Mutating a nanobody against a Salinicola DUF6482 family protein

The surface covered by this nanobody took in several strands of its target, an adjoining loop, and a helix with the loop that follows it. The target was a DUF6482 family protein from Salinicola, possibly a single domain of it. All structures and binding effects described here were computed by a model, not measured.

Target sequence: MRFEEFVALAQDGQVQRLHIEALSPADYQYRAYIGEESICLLNEDGSPIQERDLSQARQRLRDAGDITNMPLYLVQFMQQFDDLAAGLPRLTHRVPMSIG

Starting nanobody: EVQLVESGGGVVQPGGSLRLSCVASRIDFSRSLFAWYRQTPGNQRDWLATIYTTGSTGYADSVKGRFTVSRDNAKNTVYLQMNSLRPEDTALYYCRDLNADYWGQGTLVTVSS

Computed backbone of the complex, before any changes:
Amino acid sequence: MRFEEFVALAQDGQVQRLHIEALSPADYQYRAYIGEESICLLNEDGSPIQERDLSQARQRLRDAGDITNMPLYLVQFMQQFDDLAAGLPRLTHRVPMSIG
Amino acid sequence: EVQLVESGGGVVQPGGSLRLSCVASRIDFSRSLFAWYRQTPGNQRDWLATIYTTGSTGYADSVKGRFTVSRDNAKNTVYLQMNSLRPEDTALYYCRDLNADYWGQGTLVTVSS
Repeated sequence: MRFEEFVALAQDGQVQRLHIEALSPADYQYRAYIGEESICLLNEDGSPIQERDLSQARQRLRDAGDITNMPLYLVQFMQQFDDLAAGLPRLTHRVPMSIG
Repeated sequence: EVQLVESGGGVVQPGGSLRLSCVASRIDFSRSLFAWYRQTPGNQRDWLATIYTTGSTGYADSVKGRFTVSRDNAKNTVYLQMNSLRPEDTALYYCRDLNADYWGQGTLVTVSS
């Protein structure tokens, strides 16, 4: 889902929660939960949005405006990303957070 | 459980072509977005292409004009057509379900003279 499309849904109250997924110390991506489905948030070119750090992720969400009522979580993986790609079960910590 | 199985990898000479397939099972395929990635040893996975439910596509600059992603909802299959292959395209190629956040095990492409 493109970020602008996500913002419109979030402002309309249709996004149940957003996860900021810390895939590595320098790779944070977004997963929105809408209905019973989830979706990665994308740039205009179709690439997944990748933030360098959590501060950049917070700034993008602040710049979008009017989405502060949506539940937001930082998701940390107990495993390296390559282990996840190998089909191993995901072990995660989910921490509530605010946009700031 | 979602399963994604890539195939079609192999050894090809520079300038050659390959078509990769990604067969998905146990998902609502027509409602999922898919992406192709590749990875070389010791490096992060590089995004290559995304295909939307509508058939719209996006590409990384490094493959634009050479690679084409497509989908066949009747066969639950995503394709990556790779043309004008170069030695630097040598990598393990993965498909990803962007909705279920699941990855295949990969298919190896080797481009060598």

Residues are numbered sequentially along each chain, not by an antibody scheme. Each step mutated the current lead, initially the starting nanobody, and was compared with it.

The first step was Leu33Arg, in the binder's CDR1, where leucine rested against target Ile39. With this mutation, the binder ended up with far worse predicted binding. The model could not place it reliably on the target, leaving no contacts to interpret, but a long, charged side chain is probably a poor partner for isoleucine.

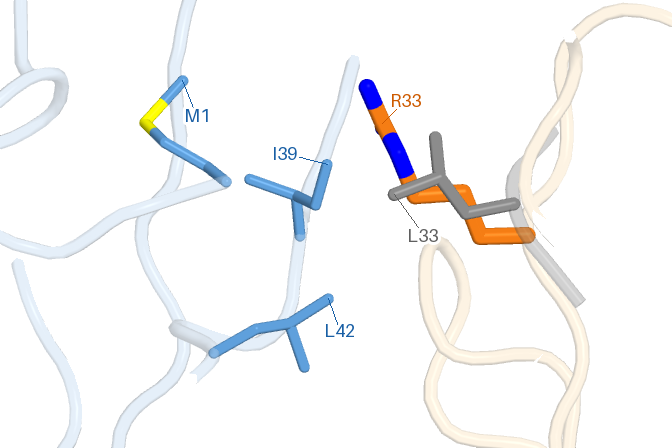
Leu33Arg with target Met1, Ile39 and Leu42, showing the old side chain in gray, the new one in orange and target residues in blue. Each close-up shows one of several predicted models, with close polar atoms joined by dashes; only those that persist from model to model count as bonds in the text.

Tyr59Asp changed a CDR2 residue that only grazed target Asp45. For this variant, the computed strength of binding persisted at about the same level, and the lead was kept. The aspartate also just brushed Asp45, suggesting a position too peripheral for the added negative charge to matter.

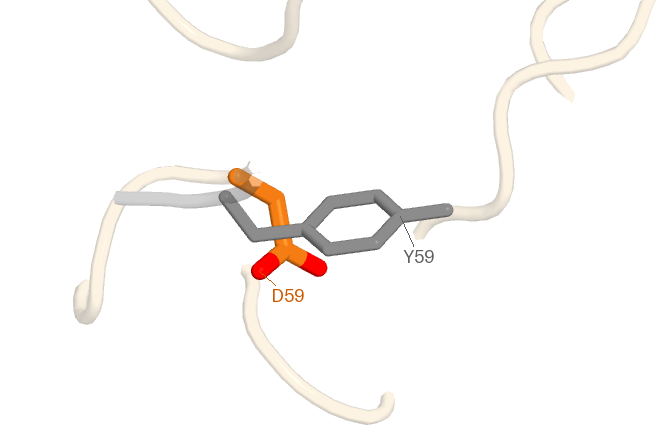
Tyr59Asp, with no target residue near enough to be drawn.

Tyr52Asn, also in CDR2, replaced a ring that lay against target Leu42. It appeared highly detrimental to predicted binding. No dependable complex emerged, plausibly because a small polar amide cannot cover a leucine as an aromatic ring does.

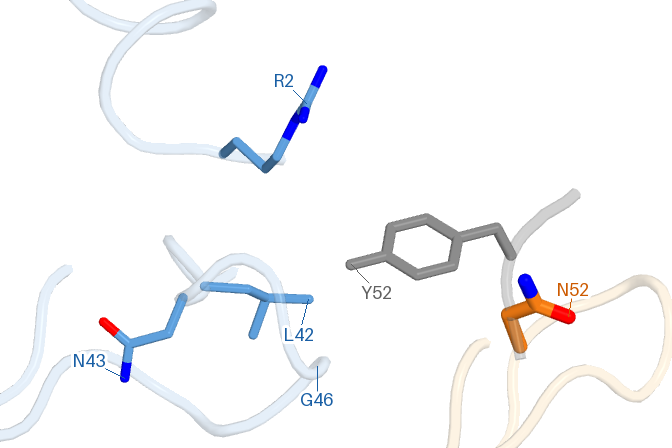
Tyr52Asn with target Arg2, Leu42, Asn43 and Gly46.

Leu98Met altered a CDR3 residue that packed against target Cys40 and Leu42, while its backbone hydrogen-bonded to target Arg31 and to the Cys40 backbone. Given this mutation, the variant was expected to fall far short of the current lead. Methionine kept the hydrogen bonds and the Cys40 packing but lost Leu42, and binder Asn99 came away from target Ile39. Leucine's particular shape may seat this loop better than a flexible, unbranched chain.

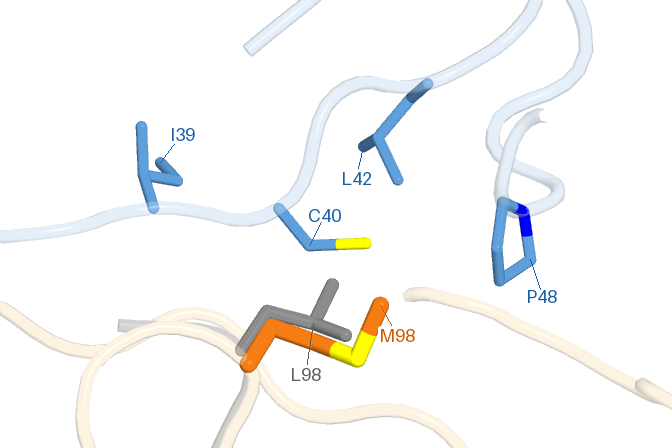
Leu98Met with target Ile39, Cys40, Leu42 and Pro48.

Next came Asp101Leu in CDR3. The aspartate packed against and formed salt bridges with target Arg31 and Arg90, and its backbone hydrogen-bonded to Arg90, but it also sat near the like charge of target Glu21. The binder ended up with better predicted binding, and this variant became the current lead.

Leucine packed against target Arg31, Phe77, Leu88 and Pro89. Binder Tyr102 gained contact with target Gly87, and the backbone of binder Ala100 bonded to target Arg31. Binder Asn99 gave up its contacts with target Arg31 and Ile39 but gained a hydrogen bond to the backbone of target Ser38. Nonpolar packing and relief from Glu21 probably outweighed the salt bridges, which often contribute little once the cost of shedding water is paid.

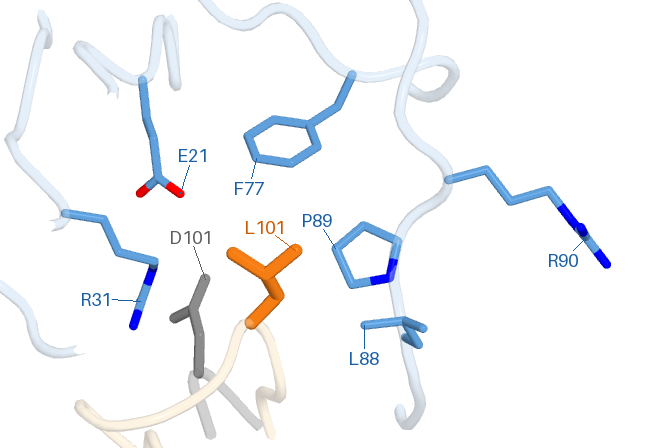
Asp101Leu with target Glu21, Arg31, Phe77, Leu88, Pro89 and Arg90.

Leu33Arg was then tried on the new lead, where leucine still lay against target Ile39. The modelled strength of binding shrank sharply. Arginine only skimmed target Met1 and Ile39, while binder Asn99 lost its bond to the target's Ser38 backbone and binder Tyr102 left target Gly87. A poor fit in CDR1 seemed to unsettle CDR3 as well.

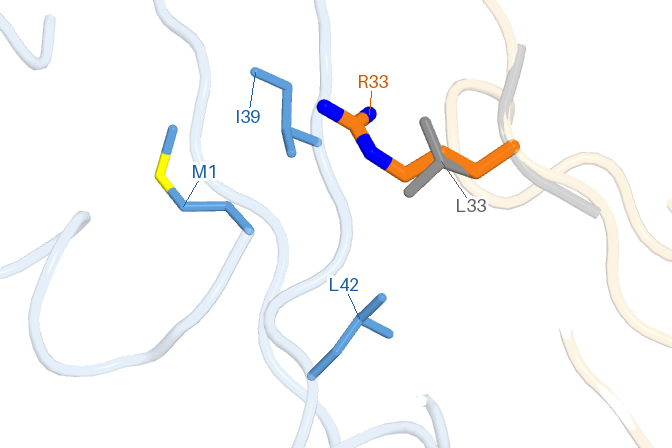
Leu33Arg in the Asp101Leu background, with target Met1, Ile39 and Leu42.

Leu33Pro put a compact ring in place of the same leucine beside target Ile39. It appeared strongly detrimental to computed binding. Proline made no lasting target contact. Binder Tyr52 picked up target Gly46, but binder Asn99 lost its bond to the Ser38 backbone and binder Leu101 left target Phe77. Together with the arginine results, this suggested that the position needs a nonpolar side chain long enough to reach Ile39, though proline may also have distorted the backbone.

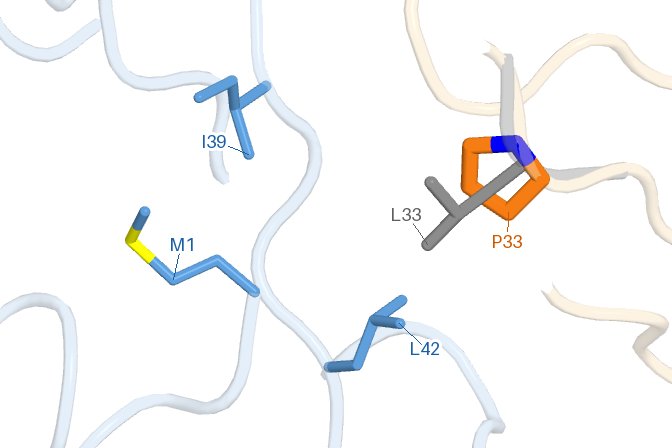
Leu33Pro with target Met1, Ile39 and Leu42.

Asn99Gly removed a CDR3 side chain that hydrogen-bonded to the backbone of target Ser38, a residue also held by the asparagine's own backbone. The variant was expected to bind far less well than the current lead. Glycine made backbone hydrogen bonds to target Arg31 and Ser38, but these apparently could not make up for the missing amide. Added loop flexibility may also have been costly.

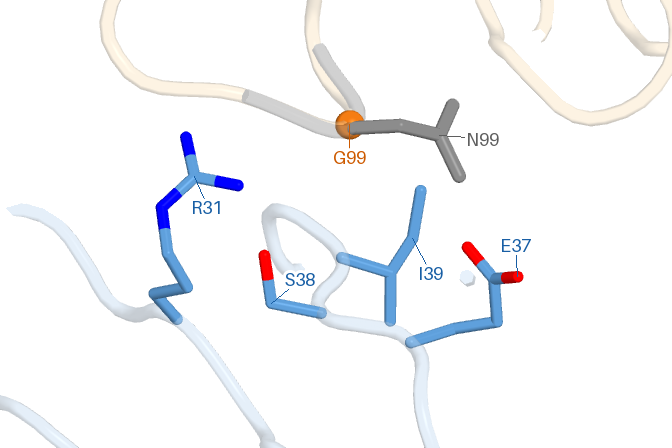
Asn99Gly with target Arg31, Glu37, Ser38 and Ile39.

Ser32His changed a CDR1 residue that had no consistent contact with the target. The binder ended up with better predicted binding, and the mutation was carried forward with Asp101Leu in the current lead. Histidine made only a glancing contact with target Glu37. A favorable polar interaction is conceivable, but so light a touch does not really explain the gain.

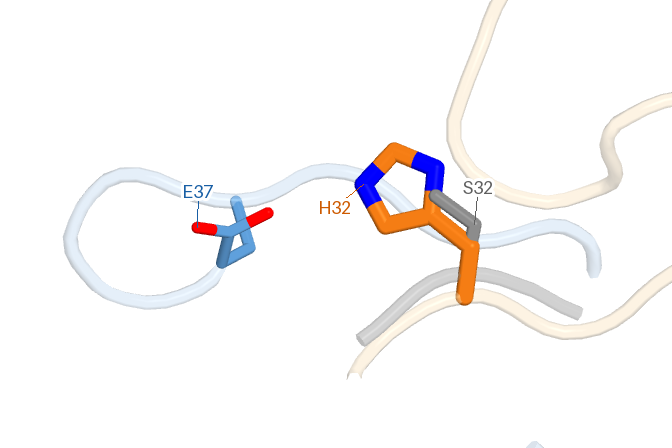
Ser32His with target Glu37.

Thr50Leu, in CDR2, replaced a threonine that rested on target Gly46 and hydrogen-bonded to its backbone. The predicted strength of binding dropped steeply, and the model found no convincing placement for the variant. Leucine has no hydroxyl to make that bond, and its extra bulk probably crowded the target loop.

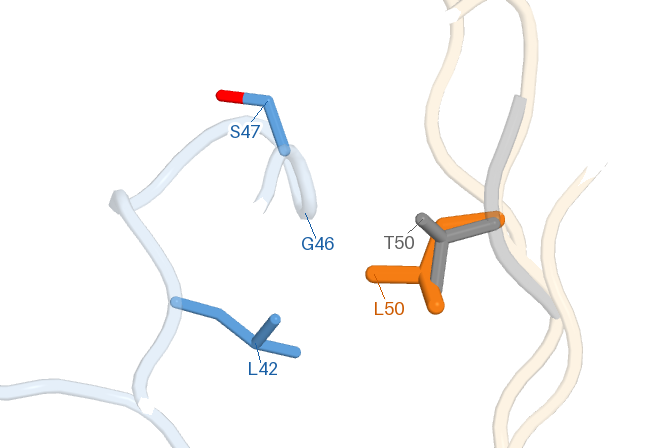
Thr50Leu, laid onto the earlier design's pose, with target Leu42, Gly46 and Ser47.

Arg31Lys concerned the binder's own Arg31, a CDR1 residue that just reached target Glu37. The mutation appeared inconsequential for predicted binding and was not adopted. Lysine kept the positive charge but made no persistent contact, so the arginine's faint touch had probably contributed little.

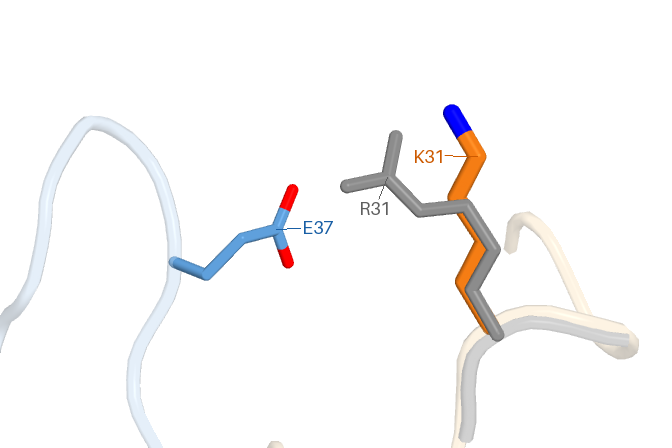
Binder mutation Arg31Lys with target Glu37.

Asn99Tyr put an aromatic ring where the binder's asparagine hydrogen-bonded to target Ser38 through both side chain and backbone. The variant was expected to fall well below the current lead, by a large margin. It yielded no trustworthy complex. Since glycine had also fared badly, the site likely calls for a small polar side chain able to bond to the target backbone.

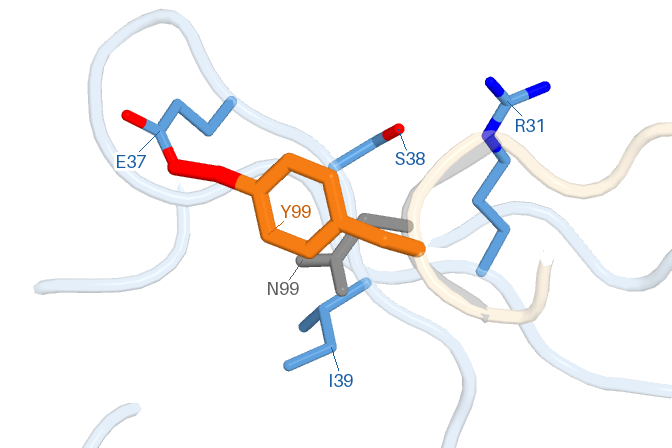
Asn99Tyr with target Arg31, Glu37, Ser38 and Ile39.

Tyr52Phe removed only the hydroxyl from the binder ring lying on target Leu42. The binder was predicted to bind about as well as before, so the lead kept its tyrosine. Phenylalanine packed against target Arg2, Leu42 and Gly46, and binder framework residue Arg45 gained a hydrogen bond to the backbone of target Leu84. The ring seemed to be what mattered, and the extra contacts brought no clear advantage.

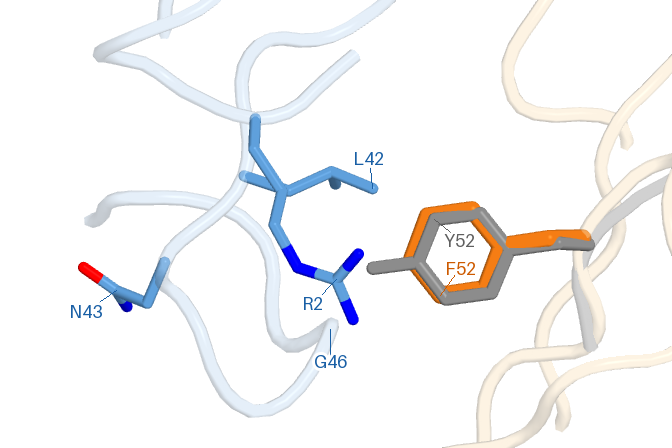
Tyr52Phe with target Arg2, Leu42, Asn43 and Gly46.

Leu98Val shortened a CDR3 residue that, in the current lead, packed against target Cys40 and made backbone hydrogen bonds to target Arg31 and Cys40. Its computed binding strength shrank greatly, and no reliable bound arrangement was found. Valine is shorter and branches closer to the backbone. As with methionine, being nonpolar was apparently not enough without leucine's shape.

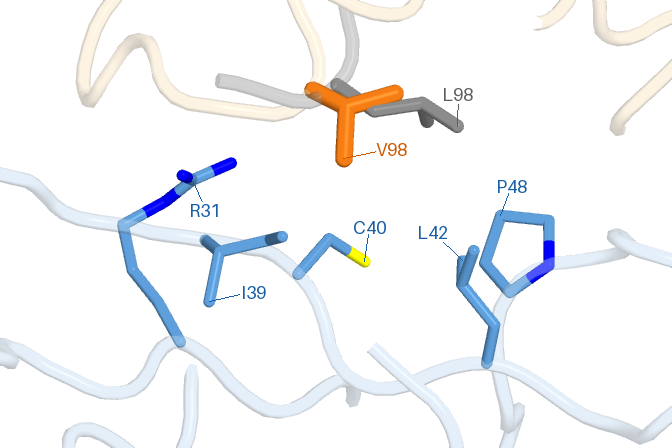
Leu98Val with target Arg31, Ile39, Cys40, Leu42 and Pro48.

Tyr102Val replaced a CDR3 ring that lay against target Gly87 and Leu88. It appeared very harmful to predicted binding. Valine held no stable target contact. Binder Arg96 lost its hydrogen bond to target Gln29 and moved away from target Arg31, and binder Leu98 lost its backbone bond to that arginine, although binder Asn99 regained target Ile39. A large side chain here may brace the whole of CDR3.

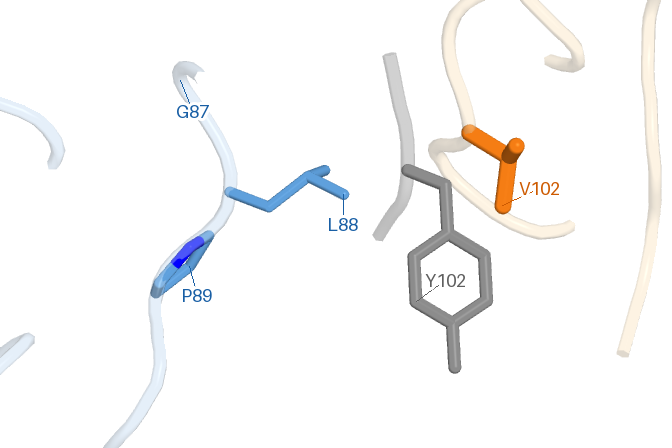
Tyr102Val with target Gly87, Leu88 and Pro89.

Tyr102Trp enlarged the same ring beside target Gly87 and Leu88. The variant was expected to roughly equal the current lead, which stayed in place. Tryptophan packed against Leu88 but not Gly87. Set beside valine, this suggested that an aromatic side chain reaching Leu88 is sufficient, with no reward for further bulk.

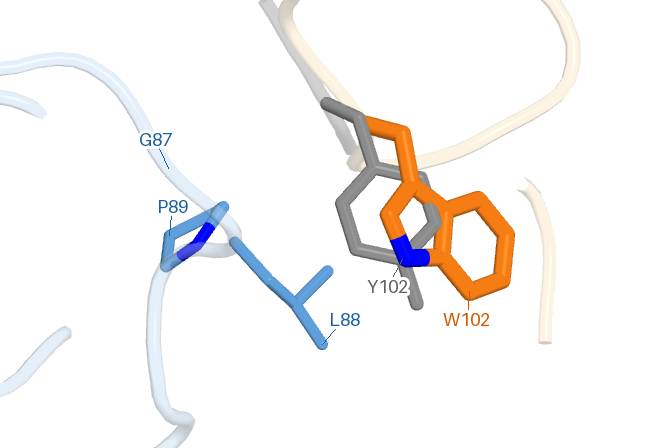
Tyr102Trp with target Gly87, Leu88 and Pro89.

Arg96Tyr changed a CDR3 arginine that hydrogen-bonded to target Gln29 while lying close to the like charge of target Arg31. The binder ended up with far worse predicted binding, and the model could not settle on a complex. Losing the Gln29 bond, or fitting a rigid ring into this space, probably cost more than removing the repulsion saved.

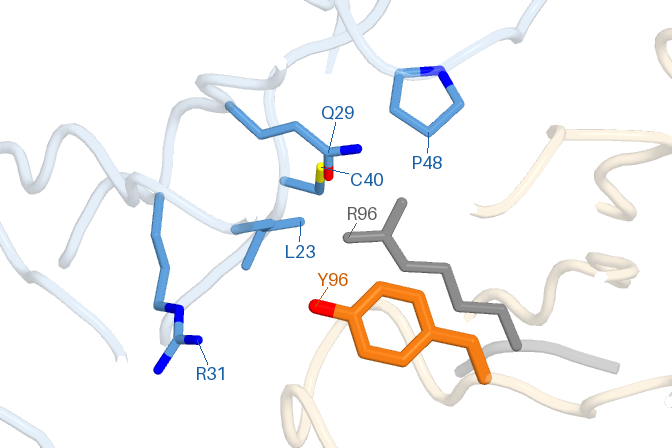
Arg96Tyr with target Leu23, Gln29, Arg31, Cys40 and Pro48.

Tyr52Leu exchanged the binder's ring on target Leu42 for an aliphatic side chain. The modelled strength of binding declined, plainly though less than it had with asparagine on the earlier lead. Leucine only brushed target Arg2 and Leu42. Nonpolar character seemed to help, but the reach and flat face of tyrosine or phenylalanine served better.

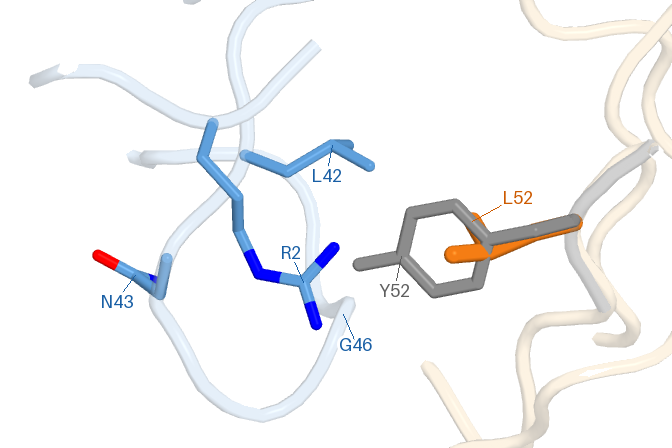
Tyr52Leu with target Arg2, Leu42, Asn43 and Gly46.

The best design overall was Ser32His + Asp101Leu. It was predicted to bind far better than the starting nanobody, and its interface was modelled with confidence.

Final nanobody: EVQLVESGGGVVQPGGSLRLSCVASRIDFSRHLFAWYRQTPGNQRDWLATIYTTGSTGYADSVKGRFTVSRDNAKNTVYLQMNSLRPEDTALYYCRDLNALYWGQGTLVTVSS

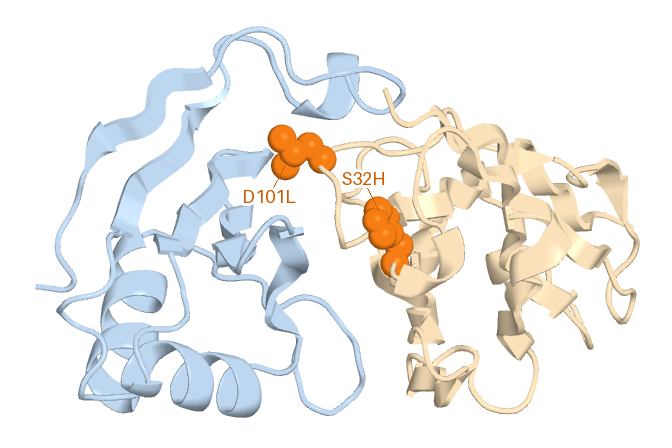
The final complex, with the target in pale blue, the binder in pale orange and the side chains changed by Ser32His + Asp101Leu as orange spheres.

The predictions favor a binder whose CDR3 carries much of the interface. They favor arginine at binder position 96 to bond with target Gln29, leucine at 98 against target Cys40, and asparagine at 99 to hold the backbone of target Ser38. Position 101 did better with leucine, which finally rested on target Arg31 and Pro89, than with a salt-bridging aspartate. Position 102 suited an aromatic ring against target Leu88.

Outside CDR3, the predictions favor leucine at binder position 33 on target Ile39, threonine at 50 bonded to target Gly46, and tyrosine or phenylalanine at 52 on target Leu42. Histidine at 32 was preferred to serine for unclear reasons, while binder positions 31 and 59 each tolerated the one change tried. The binder's framework residues Trp47, on the target loop from Asp45 to Pro48, and Trp103, on target Phe81, also made contact but were never tested.

The predictions argue against arginine or proline at binder position 33, leucine at 50, tyrosine at 96, and giving up the rings at 52 and 102. They also discourage removing or enlarging the side chain at 99, and even seemingly conservative swaps at 98.